# Nanobody mutations against a Sporichthya antibiotic biosynthesis monooxygenase

The nanobody covers a mostly helical surface on the antibiotic biosynthesis monooxygenase from Sporichthya, along with an adjoining loop and strand. Methionine, leucine and isoleucine side chains lie there alongside arginines and accessible backbone groups. All structures and binding effects described here are computed rather than measured, so they may be mistaken.

Target sequence: MLLVARVPGITDPTEFQAEAEAALAALATRPGWVSGRIGRALDDPDCWVLVCEWDDVGSGRRGLTTGAVRIAIMPLMARLPNEPGTFEIVSCA

Starting nanobody: EVQLQASGGGLVQAGGSLRLSCAASGSFFLILAMAWYRQSPGKERELVAKSSVSGTSYADSVKGRFTISNDAAKNTVDLQMNSLKPEDTAVYYCNADYLDFGGPNLDKEEVWGQGTQVTVSS

Residues are numbered sequentially along each chain, not by an antibody scheme. Every mutation is in the binder, and each design is built on and compared with the template, the best sequence up to that point.

## Design 1: L30I, F101L, K108S

Together, L30I in CDR1 and F101L and K108S in CDR3 are predicted to impair binding. In the template, Leu30 rests against target Arg70, Ile73 and Met77, Phe101 against target Leu64 and Thr65, and Lys108 hydrogen-bonds to the backbone of target Ala78 and Leu80. The mutant has no reliable placement, and no one mutation can be blamed.

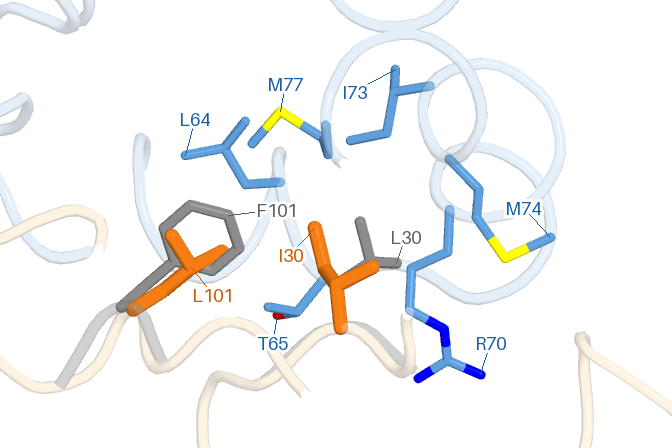
L30I and F101L near target Leu64, Thr65, Arg70, Ile73 and Met77, with old side chains gray, new ones orange and target residues blue. Only one of the repeated predictions is pictured each time, with dashes for its possible hydrogen bonds; a bond that most other predictions lack is treated as absent in the text.

## Design 2: N105Y

N105Y, in CDR3, is predicted to leave binding essentially unchanged. The tyrosine touches target Pro84 just as the asparagine does, so the larger ring apparently finds nothing more to hold. The template keeps Asn105.

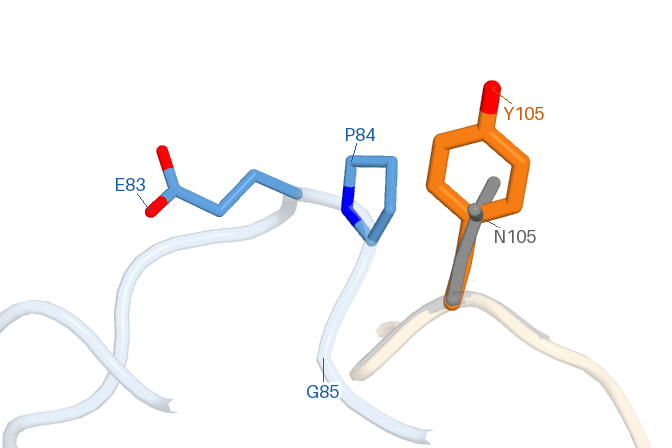
N105Y beside target Glu83, Pro84 and Gly85.

## Design 3: L32Y

The CDR1 mutation L32Y is predicted to destabilize the complex. Binder Leu32 lies against the small Ala78 of a target helix. With tyrosine the binding geometry is uncertain, but a rigid ring may be too bulky for so close an approach. Leu32 stays.

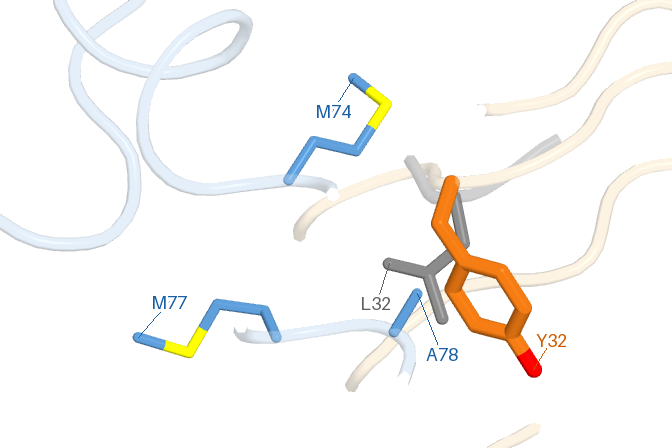
L32Y near target Met74, Met77 and Ala78.

## Design 4: L106I

With L106I in CDR3, predicted binding stays about level. The residue trades target Leu80 for Leu3 and Gly85 and makes a backbone hydrogen bond with target Glu83. Elsewhere, binder Ile31 and Ala72 settle against target Arg70, while binder Ala73 loses its hydrogen bond to it. Gains and losses seem to cancel, and the template is unchanged.

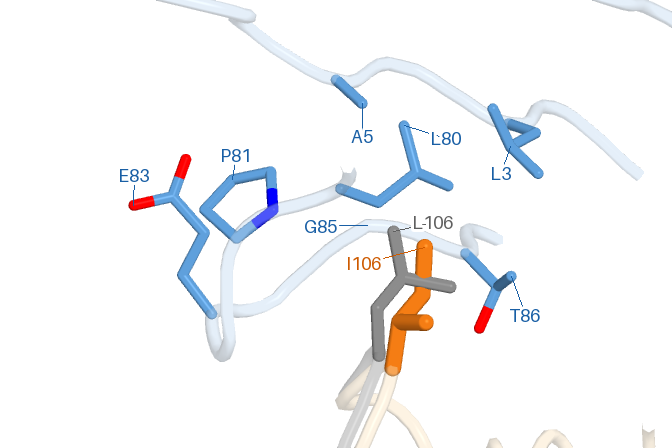
L106I among target Leu3, Leu80, Glu83 and Gly85.

## Design 5: F101D

F101D is predicted to diminish binding sharply. The template's CDR3 phenylalanine covers target Leu64 and Thr65 while its backbone hydrogen-bonds to target Arg61. The mutant cannot be placed with confidence. Aspartate probably removes useful nonpolar surface and brings a charge that is costly to bury, despite the nearby arginine.

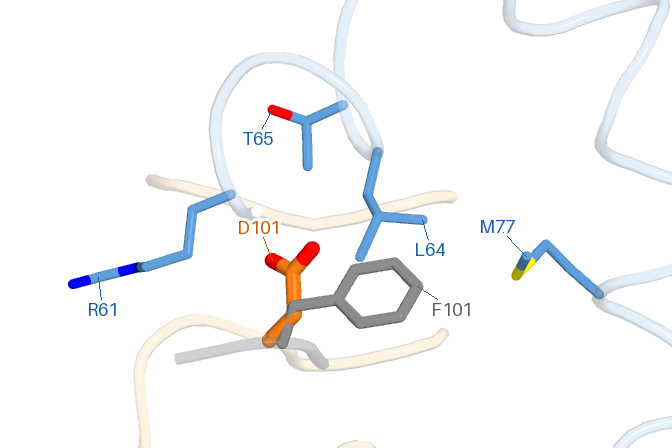
F101D near target Arg61, Leu64, Thr65 and Met77.

## Design 6: F101Q

F101Q, too, is predicted to impair binding severely. Again no dependable arrangement emerges. Glutamine is neutral, so charge alone cannot explain both results, and the likelier shared cause is loss of the hydrophobic ring over target Leu64 and Thr65. Phe101 remains.

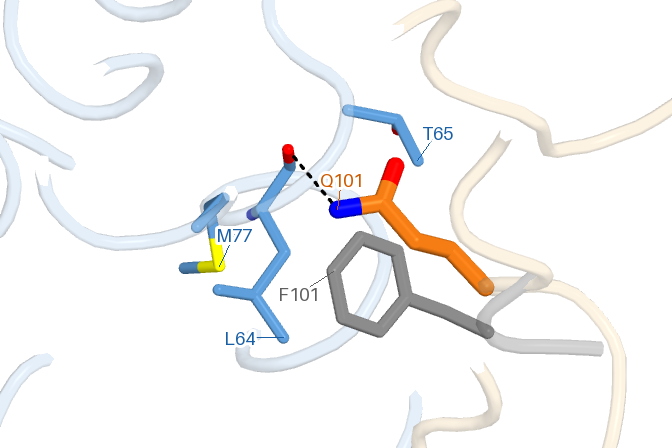
F101Q near target Leu64, Thr65 and Met77.

## Design 7: F28Y, G102S, K108R

Combining F28Y in CDR1 with G102S and K108R in CDR3 is predicted to boost binding. Tyr28 keeps the contact with target Arg61 and extends to Arg62, while Ser102 preserves the backbone hydrogen bond to Arg61. Arg108 retains lysine's hydrogen bonds and adds the backbone of target Met77, plausibly because guanidinium can donate to several carbonyls at once. Binder Asn75 loses its hydrogen bond to target Arg70. Credit cannot be divided among the mutations, and all three enter the template.

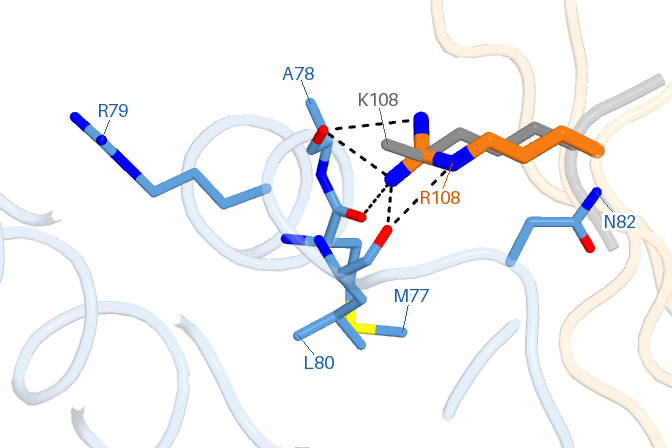
K108R beside target Met77, Ala78, Leu80 and Asn82.

## Design 8: I31L, L32R, L99Y

I31L and L32R in CDR1, with L99Y in CDR3, are predicted to destabilize the complex greatly. In the template, Ile31 only grazes target Met74, Leu32 meets target Ala78, and Leu99 meets target Met77. The mutant's position is unresolved. Arginine may suit this nonpolar patch poorly, though its effect is not isolated. None of the mutations is kept.

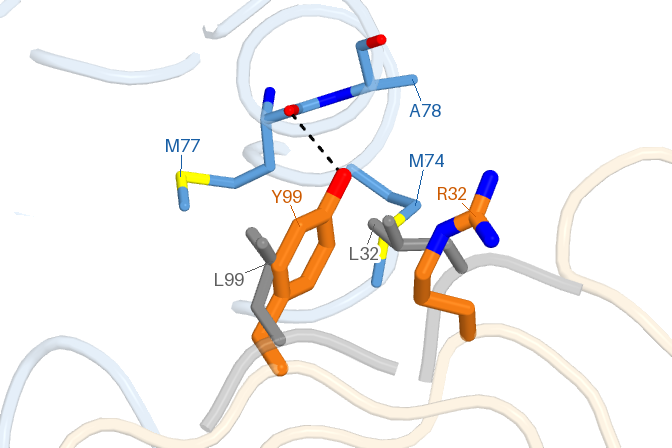
L99Y and L32R near target Met74, Met77 and Ala78.

## Design 9: L99W

L99W, in CDR3, is predicted to stabilize the complex. Leucine reaches only target Met77, whereas tryptophan spreads across Met77, Leu80, Pro81 and Asn82 and hydrogen-bonds to the Met77 backbone. The indole seems well suited to the end of this helix, offering both a broad nonpolar face and an NH donor. Although binder Leu106 loses touch with target Gly85, Trp99 joins the template.

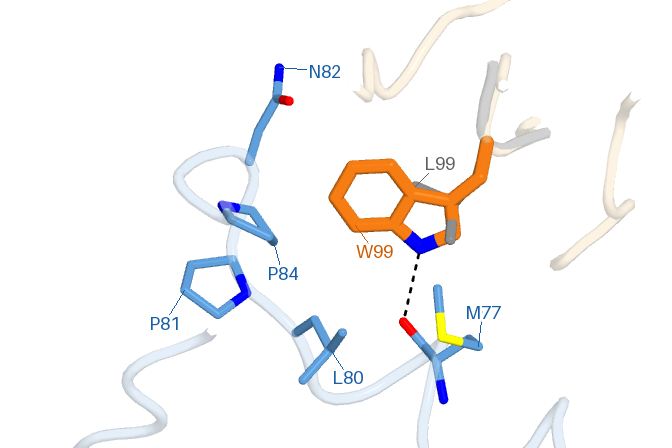
L99W against target Met77, Leu80, Pro81 and Asn82.

## Design 10: L32F

A large drop in binding is predicted for L32F in CDR1. Binder Leu32 now contacts both Met77 and Ala78 on the target, and the phenylalanine version has no trustworthy fit. Tyrosine also fared poorly here, which points to the ring's size or shape more than to a hydroxyl. Leucine is retained.

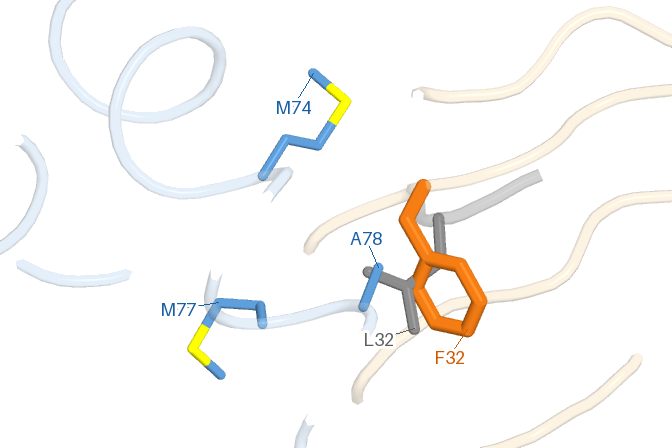
L32F near target Met74, Met77 and Ala78.

## Design 11: R108Q

R108Q, in CDR3, is predicted to diminish binding substantially. In the current template, Arg108 leans on target Asn82 and hydrogen-bonds to it through its own backbone. Glutamine could in principle do likewise, but its design yields no clear structure. Length or positive charge may matter, though these contacts do not settle the cause. Arg108 stays.

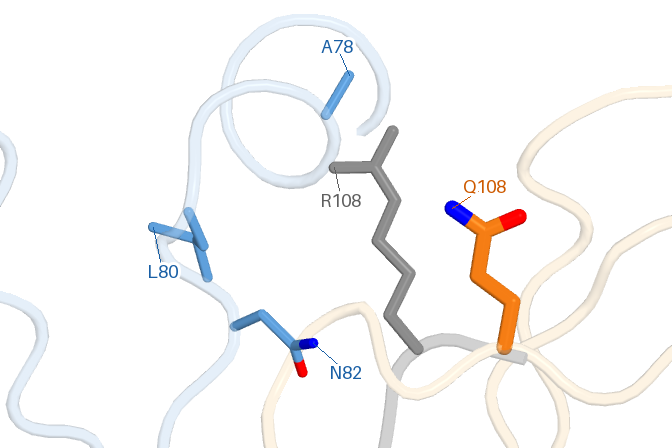
R108Q near target Ala78, Leu80 and Asn82.

## Design 12: Y28N, L30F, R108N

The CDR1 mutations Y28N and L30F, joined by R108N in CDR3, are predicted to impair binding heavily. Phe30 adds target Met74 to leucine's contacts, but Asn28 gives up target Arg62 and Asn108 only brushes target Asn82. Binder Leu106 also lets go of target Leu3 and Thr86. The shortened side chains may cost more than Phe30 gains, and the set is dropped.

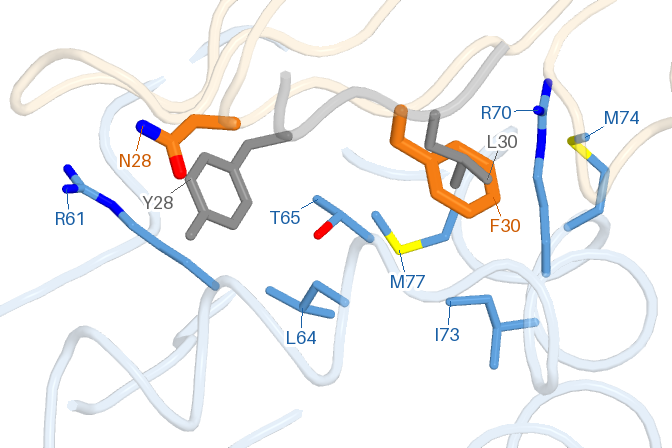
L30F and Y28N near target Arg61, Arg70, Ile73, Met74 and Met77.

## Design 13: V53I, W99L, G103W

V53I in CDR2, with W99L and G103W in CDR3, is predicted to destabilize the complex markedly. Ile53 shifts from target Met74 and Ala78 to Pro75. Leu99 holds only target Met77, without the hydrogen bond, and Trp103 exchanges a backbone hydrogen bond to target Arg61 for contact with target Val57 and Glu88. Reversing L99W probably contributes, but the other mutations may too. The template stands.

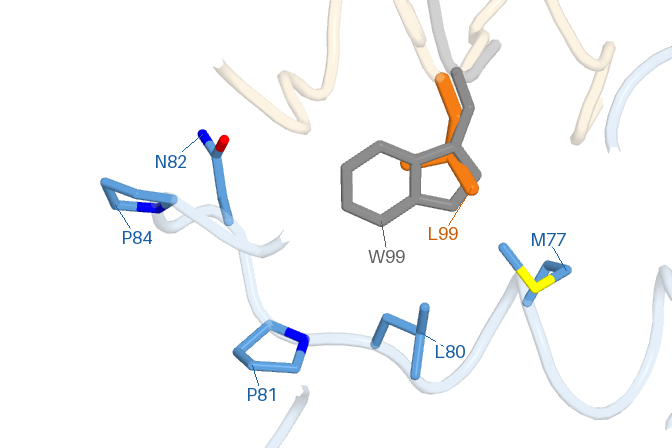
W99L beside target Met77, Leu80, Pro81 and Asn82.

## Design 14: L30K

Placing L30K in CDR1 is predicted to diminish binding drastically. Binder Leu30 nestles among target Arg70, Ile73 and Met77, and the lysine design has no well-defined orientation. A positive charge would plausibly be unwelcome between hydrophobic side chains and an arginine. Leu30 is kept.

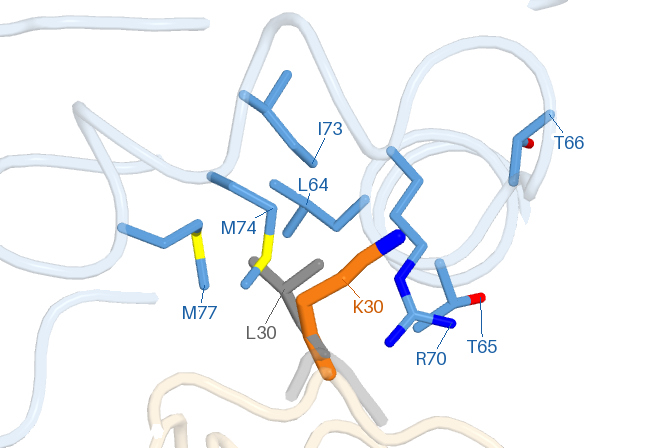
L30K near target Arg70, Ile73, Met74 and Met77.

## Design 15: L106F

L106F, in CDR3, is predicted to improve binding. Leucine touches target Leu3 and Thr86, while phenylalanine keeps Thr86 and trades Leu3 for Met1 and Leu64. The ring appears to bridge the target's strands and helix, a reach that neither leucine nor isoleucine shows. Binder Trp99 loses contact with target Asn82, and Phe106 is carried into the template.

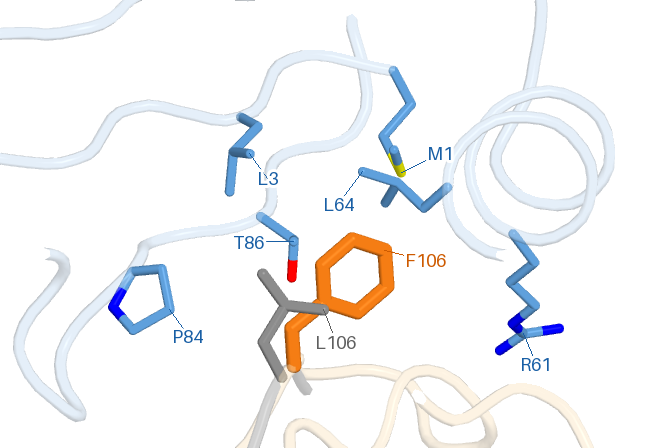
L106F among target Met1, Leu3, Leu64 and Thr86.

## Design 16: F106Y

F106Y is predicted to destabilize the complex. The ring still meets target Met1, Leu64 and Thr86, although binder Tyr28 slips away from target Thr65. The local contacts do not explain the decline. One possibility is that the hydroxyl sheds water without gaining a hydrogen bond. Phe106 stays.

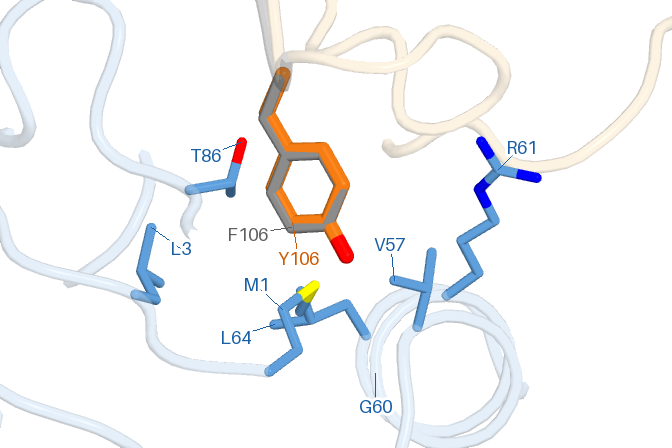
F106Y among target Met1, Leu3, Leu64 and Thr86.

## Design 17: Y28G

Y28G, in CDR1, is predicted to impair binding. The template's tyrosine lies along target Arg61, Arg62 and Thr65, whereas glycine only skims Thr65. Aromatic rings sit well against arginine side chains, and losing that surface likely accounts for the decline. The template retains Tyr28.

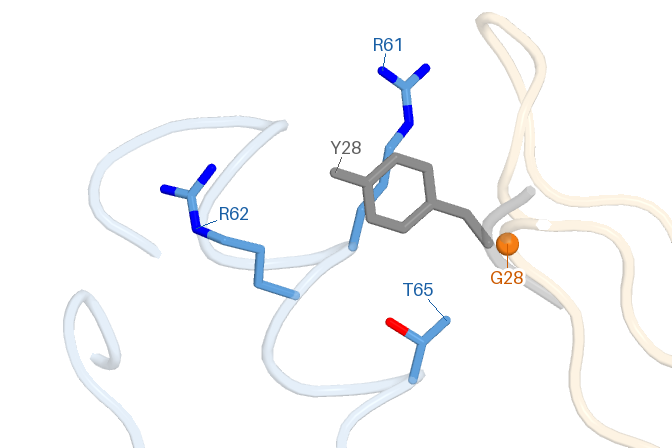
Y28G beside target Arg61, Arg62 and Thr65.

## Design 18: G103Y

The CDR3 mutation G103Y is predicted to diminish binding. The backbone hydrogen bond to target Arg61 survives and binder Asp107 gains one to target Asn82, so the contacts give no reason for the loss. The loop may favor a conformation that glycine adopts more easily. Gly103 remains.

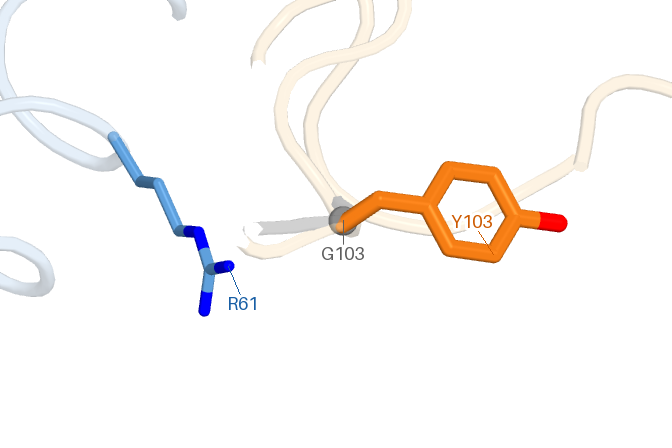
G103Y beside target Arg61.

## Design 19: W99Y

W99Y, in CDR3, is predicted to destabilize the complex considerably. Tyrosine still touches target Met77, but its hydrogen bond goes to the Leu80 backbone instead, and the nonpolar contacts with Leu80 and Pro81 disappear. Binder Phe106 gains target Leu3, while binder Arg108 loses its backbone hydrogen bond to target Asn82. A single ring apparently cannot replace the indole, so Trp99 stays.

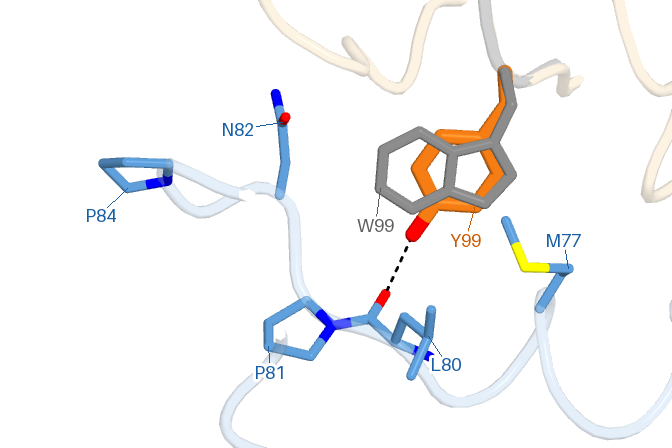
W99Y near target Met77, Leu80, Pro81 and Asn82.

## The final template

The best sequence is design 15, which carries F28Y, L99W, G102S, L106F and K108R. It is predicted to bind far better than the starting nanobody, with a confidently modelled interface.

Final nanobody: EVQLQASGGGLVQAGGSLRLSCAASGSYFLILAMAWYRQSPGKERELVAKSSVSGTSYADSVKGRFTISNDAAKNTVDLQMNSLKPEDTAVYYCNADYWDFSGPNFDREEVWGQGTQVTVSS

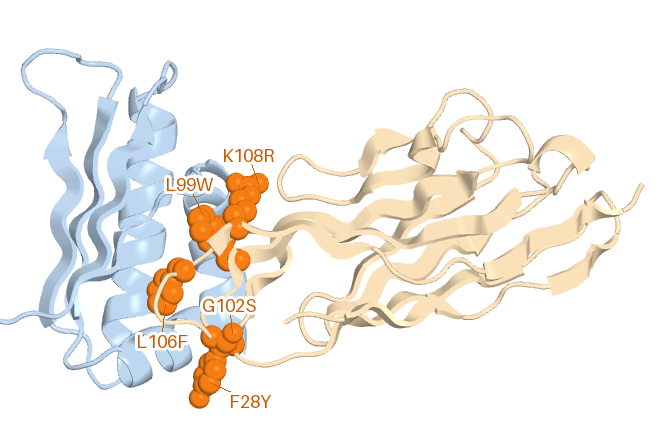
The final complex, with the target pale blue, the binder pale orange and side chains that differ from the start as orange spheres.

## What this target wants from a binder

The predictions favor a hydrophobic core contributed by CDR1 and CDR3. Binder Trp99 covers target Met77, Leu80 and Pro81 and hydrogen-bonds to the Met77 backbone. Binder Phe101 covers target Leu64, Thr65 and Met77, while binder Phe106 spans target Met1, Leu64 and Thr86. Leucine suits binder positions 30 and 32, facing the helical surface from target Arg70 to Ala78.

Around that core, they favor an aromatic side chain at binder position 28 beside target Arg61 and Arg62, and a long, positively charged one at position 108 near target Ala78 and Asn82. Binder residues 101 to 104 supply backbone hydrogen bonds to target Arg61 and Thr86, with glycine preferred at 103.

On the binder, the predictions argue against lysine at 30, polar residues at 101, aromatic rings at 32, a hydroxyl on the ring at 106, and smaller replacements for Tyr28, Trp99 or Arg108. Added bulk is favored where it reaches more nonpolar target surface, as at 99 and 106, and brings no predicted benefit at 103 or 105.